Side-chain replacements in a nanobody against a Ruminococcus DUF3783 protein

The target is a DUF3783 domain-containing protein from Ruminococcus. The site in question is a strand together with the loops and helices around it.

Target sequence: MEKLLLIAIPDTDGVEQVARRLRLRTVLVQPEQYARSLGQLAGYPAAAAEETPALPLPETGLLVMCGLKNSHMDKLLAALRNAGIVIPHKAVLTPTNQNWNVCRLAQELERERQAMGEK

Starting nanobody: EVQLVESGGGLVQPGGSLRLSCAASGFTFGIYYMYWVRQAPGKGLEWVSEISGSGSTTKYPDSVKGRFTISRDNAKNTLYLQMNSLRPEDTAVYYCAKESFLVEYGNPAYRGQGTLVTVSS

Folding the sequences together gives this model.
Amino acid sequence: MEKLLLIAIPDTDGVEQVARRLRLRTVLVQPEQYARSLGQLAGYPAAAAEETPALPLPETGLLVMCGLKNSHMDKLLAALRNAGIVIPHKAVLTPTNQNWNVCRLAQELERERQAMGEK
Amino acid sequence: EVQLVESGGGLVQPGGSLRLSCAASGFTFGIYYMYWVRQAPGKGLEWVSEISGSGSTTKYPDSVKGRFTISRDNAKNTLYLQMNSLRPEDTAVYYCAKESFLVEYGNPAYRGQGTLVTVSS
Repeated sequence: MEKLLLIAIPDTDGVEQVARRLRLRTVLVQPEQYARSLGQLAGYPAAAAEETPALPLPETGLLVMCGLKNSHMDKLLAALRNAGIVIPHKAVLTPTNQNWNVCRLAQELERERQAMGEK
Repeated sequence: EVQLVESGGGLVQPGGSLRLSCAASGFTFGIYYMYWVRQAPGKGLEWVSEISGSGSTTKYPDSVKGRFTISRDNAKNTLYLQMNSLRPEDTAVYYCAKESFLVEYGNPAYRGQGTLVTVSS
């Protein structure tokens, strides 16, 4: 089932409007849920996340794409761009990261962005 | 900066063996899936092998299954491909590649410069 996890995004209304037009389900992740694994937040039968120290999330938040087909992902990215919505930390849910919590994911996404030259 | 440096390629006769290495730096090696892909002359990229971050899960296409073995040494940040029973159709540039979580980079997103394997009499 295709869905989007919205984590600390300043313009959640804008993202939700785009998702509704594309028939993509959204889950607005609340701070009390940050210790749960990404897989649990996405509604999968997944293990609990390892405890990780709470760290600040990016001020633009995180968007996690769960089970989206490539064609839907392309449409979503185009629609966000057309709406002027900027979320630099956009990720796919994978077998590797589904057992992480949002703080662990944010750290690794920032490391990956820096390793790729921050484009 | 992510760096992947392949080595170990060369000229080998059919039925021979080679062991490729990929030295990785600039990222936390042990958490990412890693891949070998290859490109034969005049052809597109072909997936050759996949290994999980811990090394516990591996996958191969039918064309190399039983002949090639992917492994990793996370203490040395190194990925390996053992290639046995080599055939002329295995001739290609072999690339080491890294998993990406970022949407913009795809999967596998990042590869090195490659190492040439030539299987010929």

On the target, the strand runs through Lys90, Ala91 and Val92, near the hydrophobic Met65, Met73 and Leu77. A loop carries Thr94, Thr96, Asn97 and Trp100, and the helix after it presents Glu108, Leu109, Glu112, Arg113, Ala115 and Met116. Numbering is sequential along each chain, with no antibody scheme applied.

All structures and binding effects here are computed, and none has been checked by experiment. Each mutant is made from the best design so far and compared with it.

E99V, in the nanobody's CDR3, is expected to hurt. In the starting design, Glu99 hydrogen bonds to target Thr96. Valine's short, nonpolar side chain cannot make that bond, which may be why the model finds no reliable placement for the mutant.

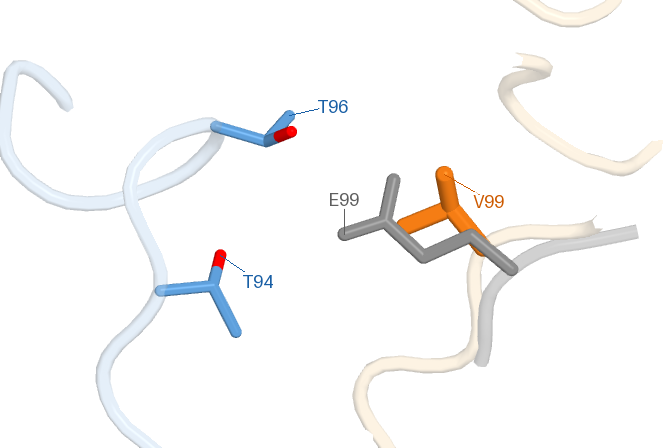
E99V near target Thr94 and Thr96, with the old side chain in gray, the new one in orange and target residues in blue. Each close-up shows one of several predicted models, with close polar atoms joined by dashes; the text follows the consensus of the predictions, so the two can differ.

Y32R+S100K is less likely to bind, by the model. Tyr32 in CDR1 only grazes target Glu108 and Glu112, while Ser100 in CDR3 hydrogen bonds to Glu112. Positive charges look like a match for those acids, yet no convincing complex forms, and neither replacement can be blamed separately.

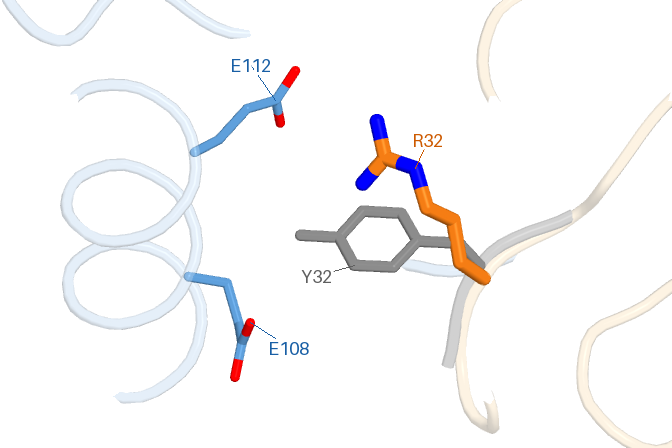
Y32R beside target Glu108 and Glu112, with the mutant laid onto the earlier design's pose.

The model expects F101T to hurt. The nanobody's Phe101 lies against target Thr96, Asn97 and Trp100, while its backbone hydrogen bonds to Glu112 and the backbone of Val92. With threonine the docking becomes uncertain, suggesting that the ring's packing helps hold this stretch of CDR3 in place.

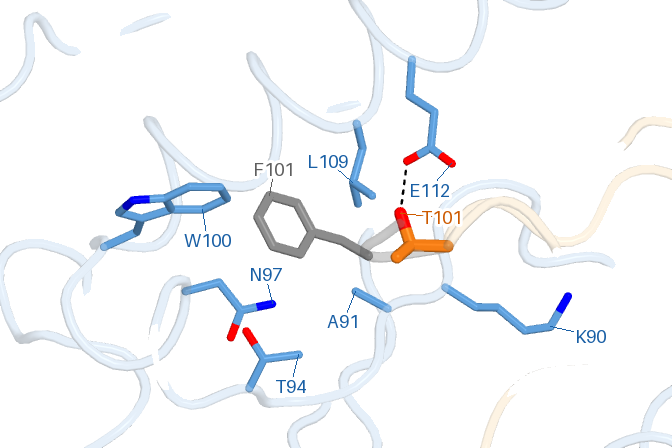
F101T among target residues including Thr94, Asn97, Trp100 and Glu112.

I31W, in CDR1, lowers the predicted chance of binding. Ile31 rests on target Trp100 and Glu108. A much larger tryptophan may not fit there, although the mutant has no dependable pose in which to check.

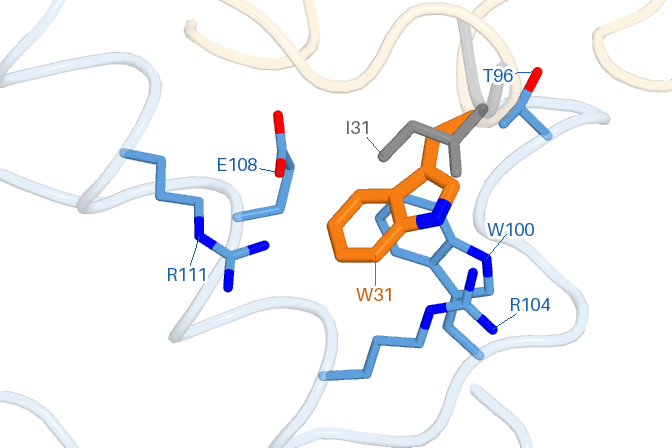
I31W with target Thr96, Trp100, Arg104, Glu108 and Arg111.

L102I+Y105G is expected to hurt. In CDR3, Leu102 contacts target Leu109, Glu112 and Arg113, and Tyr105 leans on target Met116. The mutant moves a side-chain branch closer to the backbone and trades a ring for flexible glycine. Either change could explain why the model cannot settle on a complex.

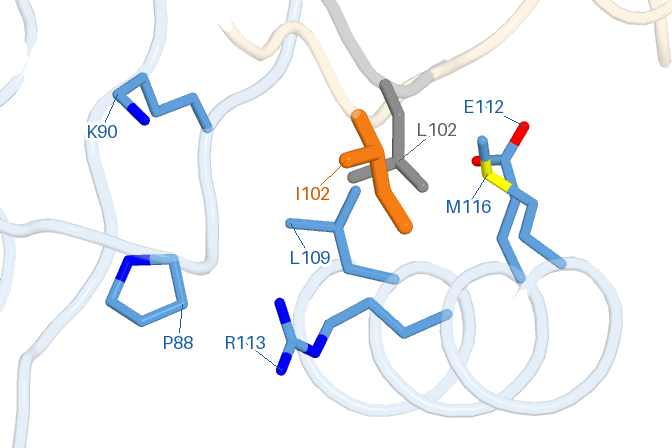
L102I with nearby target residues including Leu109, Glu112, Arg113 and Met116.

With V103W, the modeled nanobody is less likely to bind. Its Val103 nestles among target Met65, Met73, Leu77, Lys90 and Ala91 and pairs backbone to backbone with Lys90. Tryptophan is probably too large for this mostly hydrophobic pocket, and no trustworthy pose emerges.

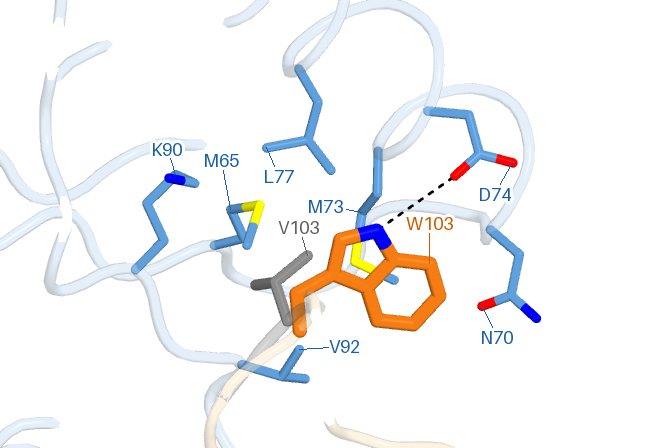
V103W amid target residues including Met65, Met73, Leu77 and Lys90.

L102S is expected to help a great deal, and this mutant replaces the start as the best design so far. Leucine's packing against target Leu109, Glu112 and Arg113 disappears, and Ser102 hydrogen bonds to Glu112 through its backbone. That bond does not require a serine hydroxyl. A plausible reading is that a small, polar residue lets CDR3 sit more comfortably against this charged helix.

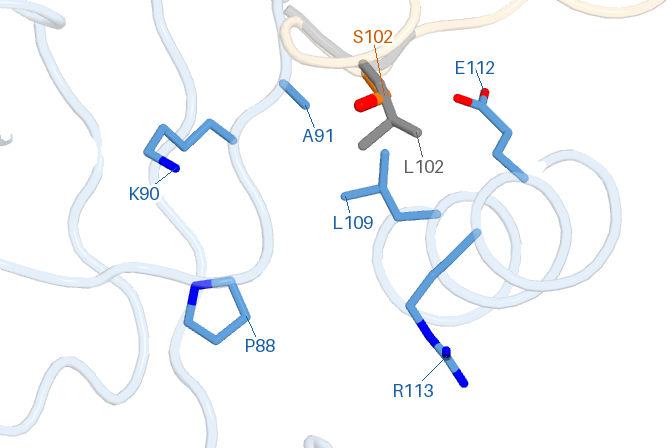
L102S with target residues including Lys90, Leu109, Glu112 and Arg113.

On that background, Y32R+S100R is predicted to hurt. The nanobody's Tyr32 now packs against and hydrogen bonds to target Glu108, and Arg32 substitutes salt bridges to Glu108 and Glu112. Ser100 only brushes target Glu112, and Arg100 only brushes Val92 and Thr94. The nanobody shifts and picks up contacts elsewhere, but its Phe101 and Ser102 lose their backbone bonds to Glu112, and its Tyr105 leaves target Met116. The salt bridges apparently do not repay the disturbance to CDR3.

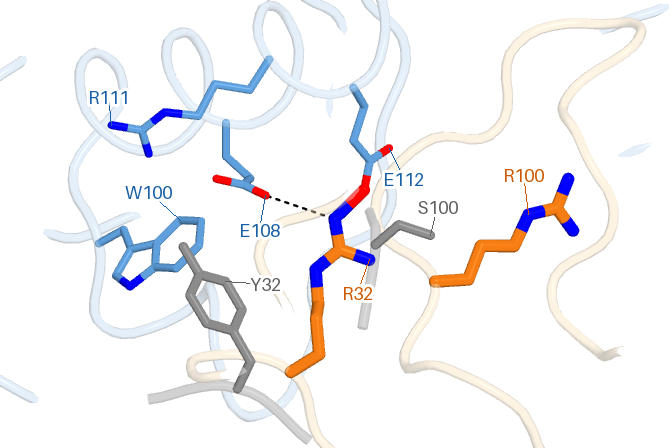
Y32R+S100R with target Trp100, Glu108, Arg111 and Glu112.

V103N is far less likely to bind, by the model. Asparagine is close to valine in size, but it brings a polar amide to the pocket lined by target Met65, Met73 and Leu77, and the nanobody no longer docks convincingly. Together with the tryptophan result, this suggests that the pocket needs something both compact and nonpolar.

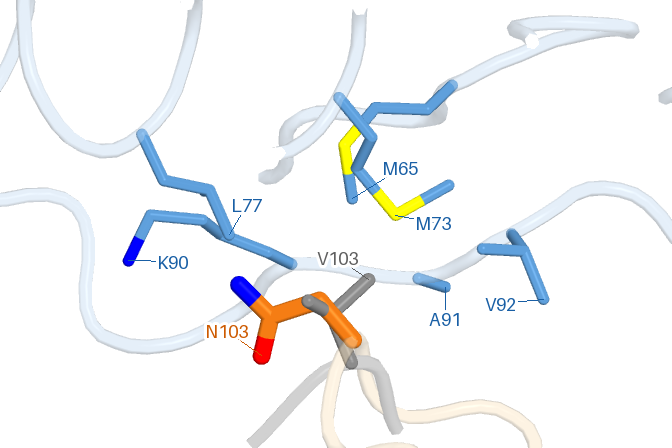
V103N with target Met65, Met73, Leu77, Lys90, Ala91 and Val92.

N107Q+P108F is expected to help, and both replacements are carried forward with L102S. Neither CDR3 position keeps a consistent contact with the target before or after, so the contacts do not explain the gain. Removing proline might relax the loop, but the replacements are not tested apart.

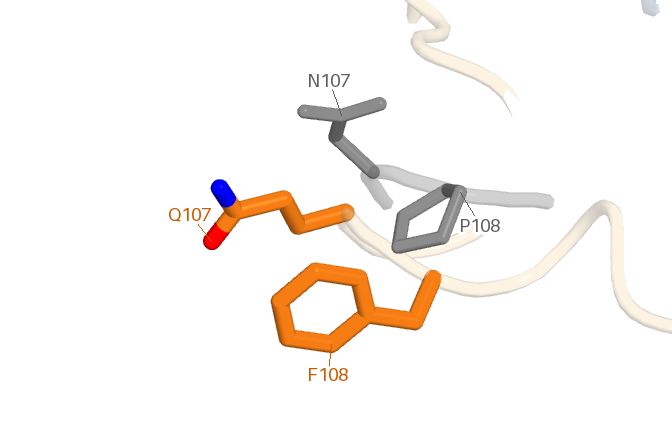
N107Q+P108F, with no target residue close enough to be drawn.

A109Y makes binding less likely in the model. Ala109 in CDR3 touches target Met116. Tyrosine reaches further, packing against target Ala115, Met116 and Lys119 and hydrogen bonding to the backbone of Ala115 and Met116. The nanobody's Tyr32 and Tyr105 also gain contacts, but its Tyr110 loses Met116. Displacing that neighbor may cost more than the additions provide.

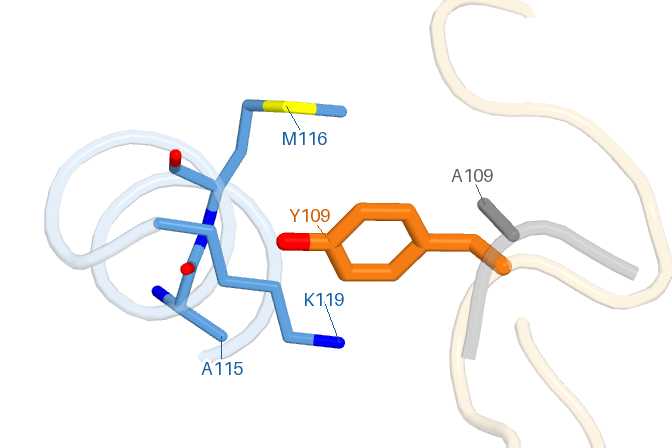
A109Y next to target Ala115, Met116 and Lys119.

F101L is expected to hurt. Here the nanobody's Phe101 spans target Thr94, Thr96, Asn97, Trp100 and Glu108. Leucine keeps Trp100, Glu108 and the backbone bond to Glu112, but loses the rest of the loop and the backbone pairing with target Val92. Hydrophobicity alone seems insufficient, even with a new salt bridge from nanobody Lys98 to Glu112.

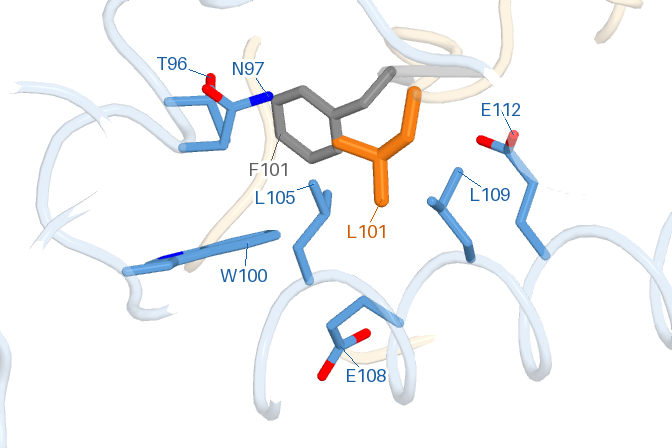
F101L with target residues including Thr96, Asn97, Trp100 and Glu108.

Y33A, in CDR1, is more likely to bind, by the model, and joins the best design so far. Tyr33 makes only glancing contact with target Pro95 and Thr96, and alanine still just skims Thr96. Removing a bulky ring may ease the approach to this loop, though the contacts show little to account for the gain.

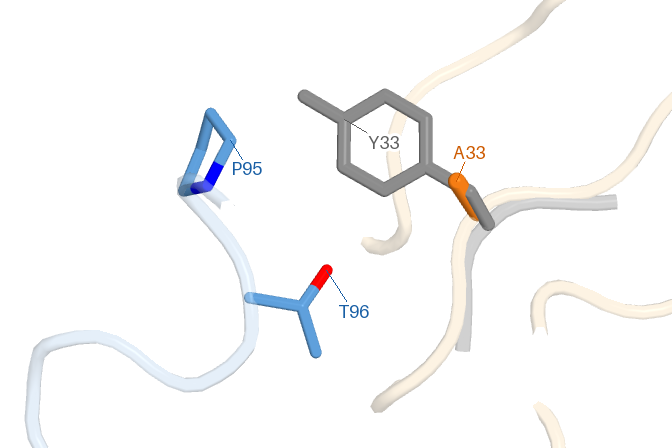
Y33A beside target Pro95 and Thr96.

With Ala33 in the nanobody, F101L is expected to hurt badly. Leucine again gives up target Thr94, Thr96 and Asn97 and the pairing with Val92. Despite some new packing elsewhere, target Glu108 loses its packing with nanobody Tyr32 and its salt bridge with Lys98, and nanobody Glu99 loses a hydrogen bond to Thr94. The larger penalty may reflect more of the surrounding network depending on the ring.

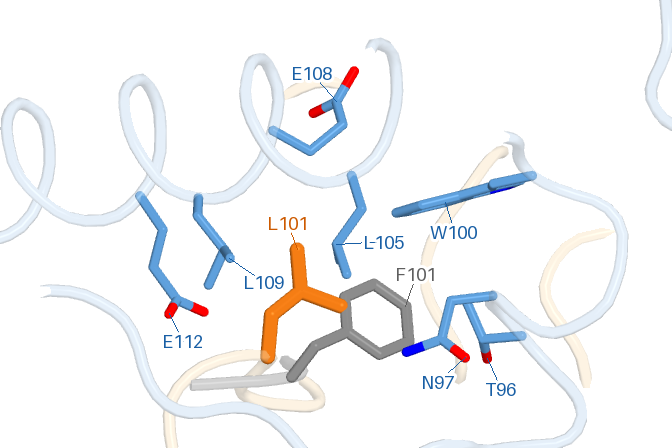
F101L with target residues including Trp100, Leu105, Glu108 and Glu112.

F101L+A109F is much less likely to bind, according to the model. Leu101 adds a contact with target Leu109 but shows the same losses at the loop and strand, and the salt bridge from nanobody Lys98 to target Glu108 breaks again. The nanobody's Phe109 rests on target Met116, as alanine does. Since F101L alone is already very costly on this background, A109F offers no evident rescue.

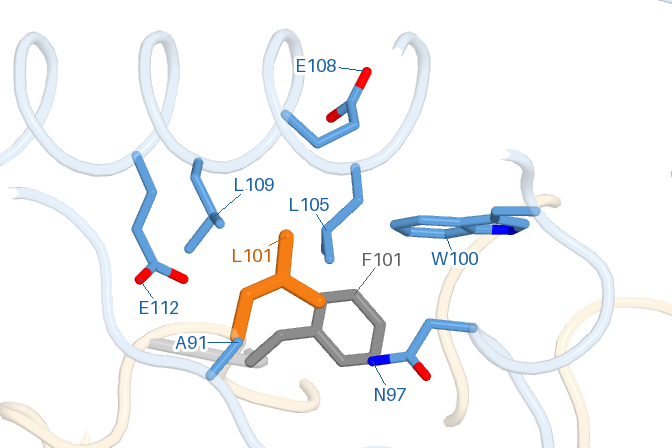
The F101L replacement with target residues including Ala91, Trp100, Glu108 and Leu109.

The model expects Y32N to hurt severely. The nanobody's Tyr32 lies against target Trp100 and Glu108 and hydrogen bonds to Glu108. Asparagine can form hydrogen bonds too, but it is probably too short here and holds no lasting contact. The salt bridge from nanobody Lys98 also goes, as does packing by its Ala109 on target Met116 and its Tyr110 on target Ala115.

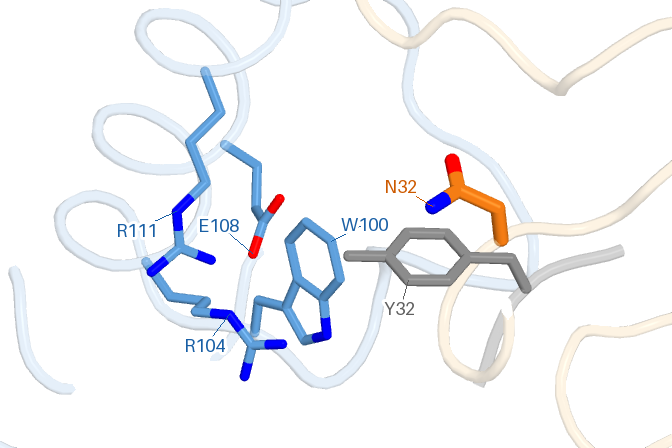
Y32N with target Trp100, Arg104, Glu108 and Arg111.

S102L, which restores the starting residue, is expected to hurt. Leucine regains its packing against target Leu109, Glu112 and Arg113 and keeps the backbone bond to Glu112, so that bond alone cannot explain serine's advantage. Meanwhile nanobody Lys98 loses target Glu108, and nanobody Tyr105 loses target Arg113. Bulk at this position seems to come at its neighbors' expense.

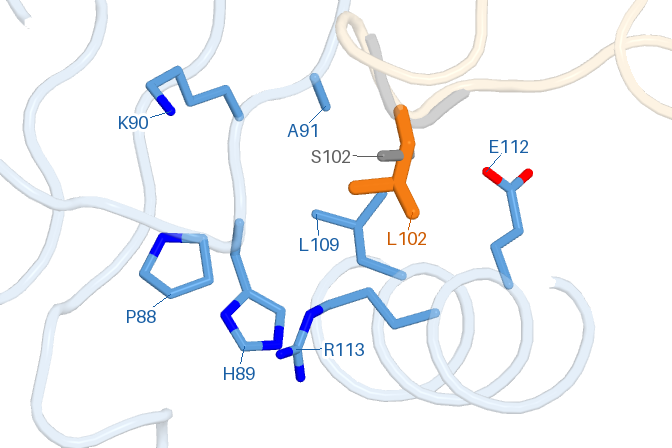
S102L with target residues including Lys90, Leu109, Glu112 and Arg113.

E99T sharply reduces the predicted likelihood of binding. The nanobody's Glu99 hydrogen bonds to target Thr94 and Thr96 and packs against the latter, while the mutant cannot be placed with any certainty. As both valine and polar threonine fare worse, the position probably needs glutamate's reach, its carboxylate, or both.

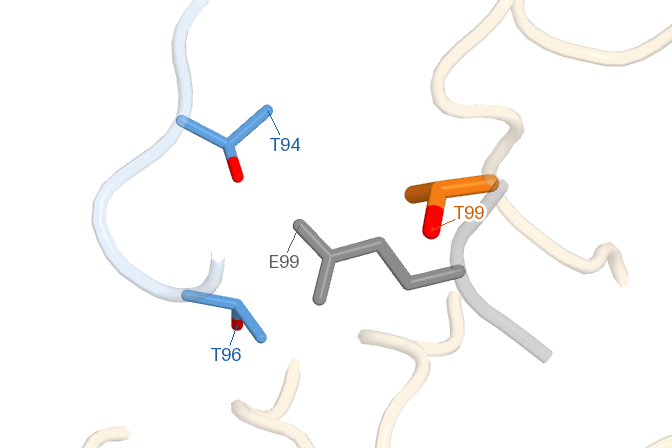
E99T near target Thr94 and Thr96.

E104W is expected to hurt. Glu104 in CDR3 forms a salt bridge with target Lys90, whereas tryptophan makes only marginal contact with Pro88 and Lys90. The replacement appears to surrender a charge pair without finding a surface for the ring.

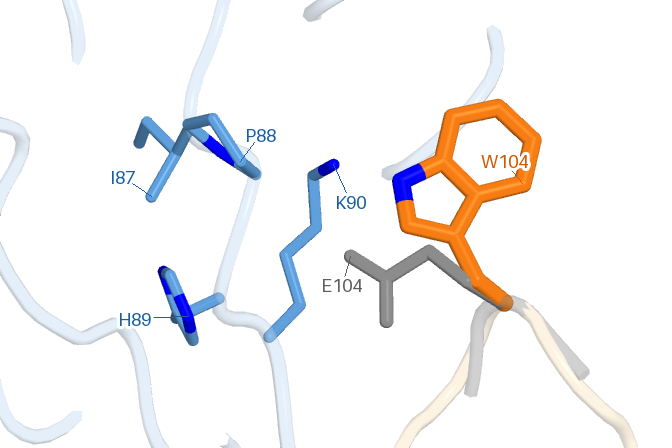
E104W with target Ile87, Pro88, His89 and Lys90.

The best design overall is Y33A+L102S+N107Q+P108F. By the model, it is far more likely to bind than the start, and its interface is predicted with confidence.

Final sequence: EVQLVESGGGLVQPGGSLRLSCAASGFTFGIYAMYWVRQAPGKGLEWVSEISGSGSTTKYPDSVKGRFTISRDNAKNTLYLQMNSLRPEDTAVYYCAKESFSVEYGQFAYRGQGTLVTVSS

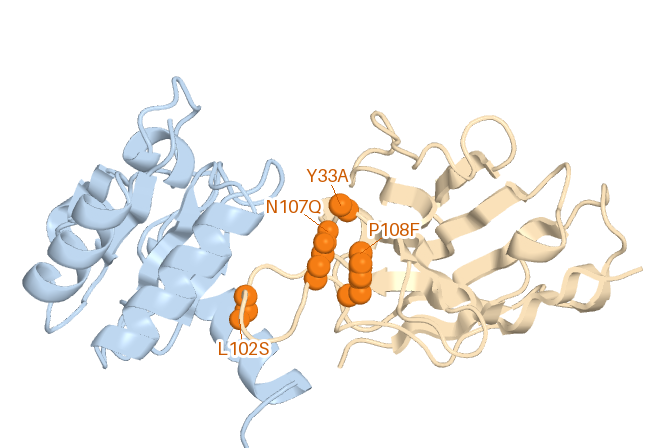
The whole final complex, with the target in pale blue, the nanobody in pale orange and the side chains that differ from the start as orange spheres.

For this target, the predictions favor an interface carried mainly by CDR3, with the backbones of nanobody Phe101 and Val103 paired to the target strand. Position 101 does best with an aromatic ring against the loop around target Trp100, and position 103 with a compact hydrophobic side chain in the methionine and leucine pocket. Glutamate is preferred at 99, for target Thr94 and Thr96, and at 104, for target Lys90. Tyr32 in CDR1 supplies both a ring and a hydrogen bond at target Glu108, which also pairs with nanobody Lys98. The nanobody's Tyr105, Ala109 and Tyr110 cover the helix end around target Met116.

Around those anchors, the predictions favor small residues: serine at 102 and alanine at 33 and 109. They also favor nanobody Gln107 and Phe108 as a pair, for reasons the contacts leave open. They argue against shortening the side chains at 32, 99 or 101, putting a polar residue at 103, placing tryptophan at 31, 103 or 104, and adding positive charges at 32 and 100 together. A replacement that gains contacts of its own can still lower predicted binding, so check what its neighbors lose.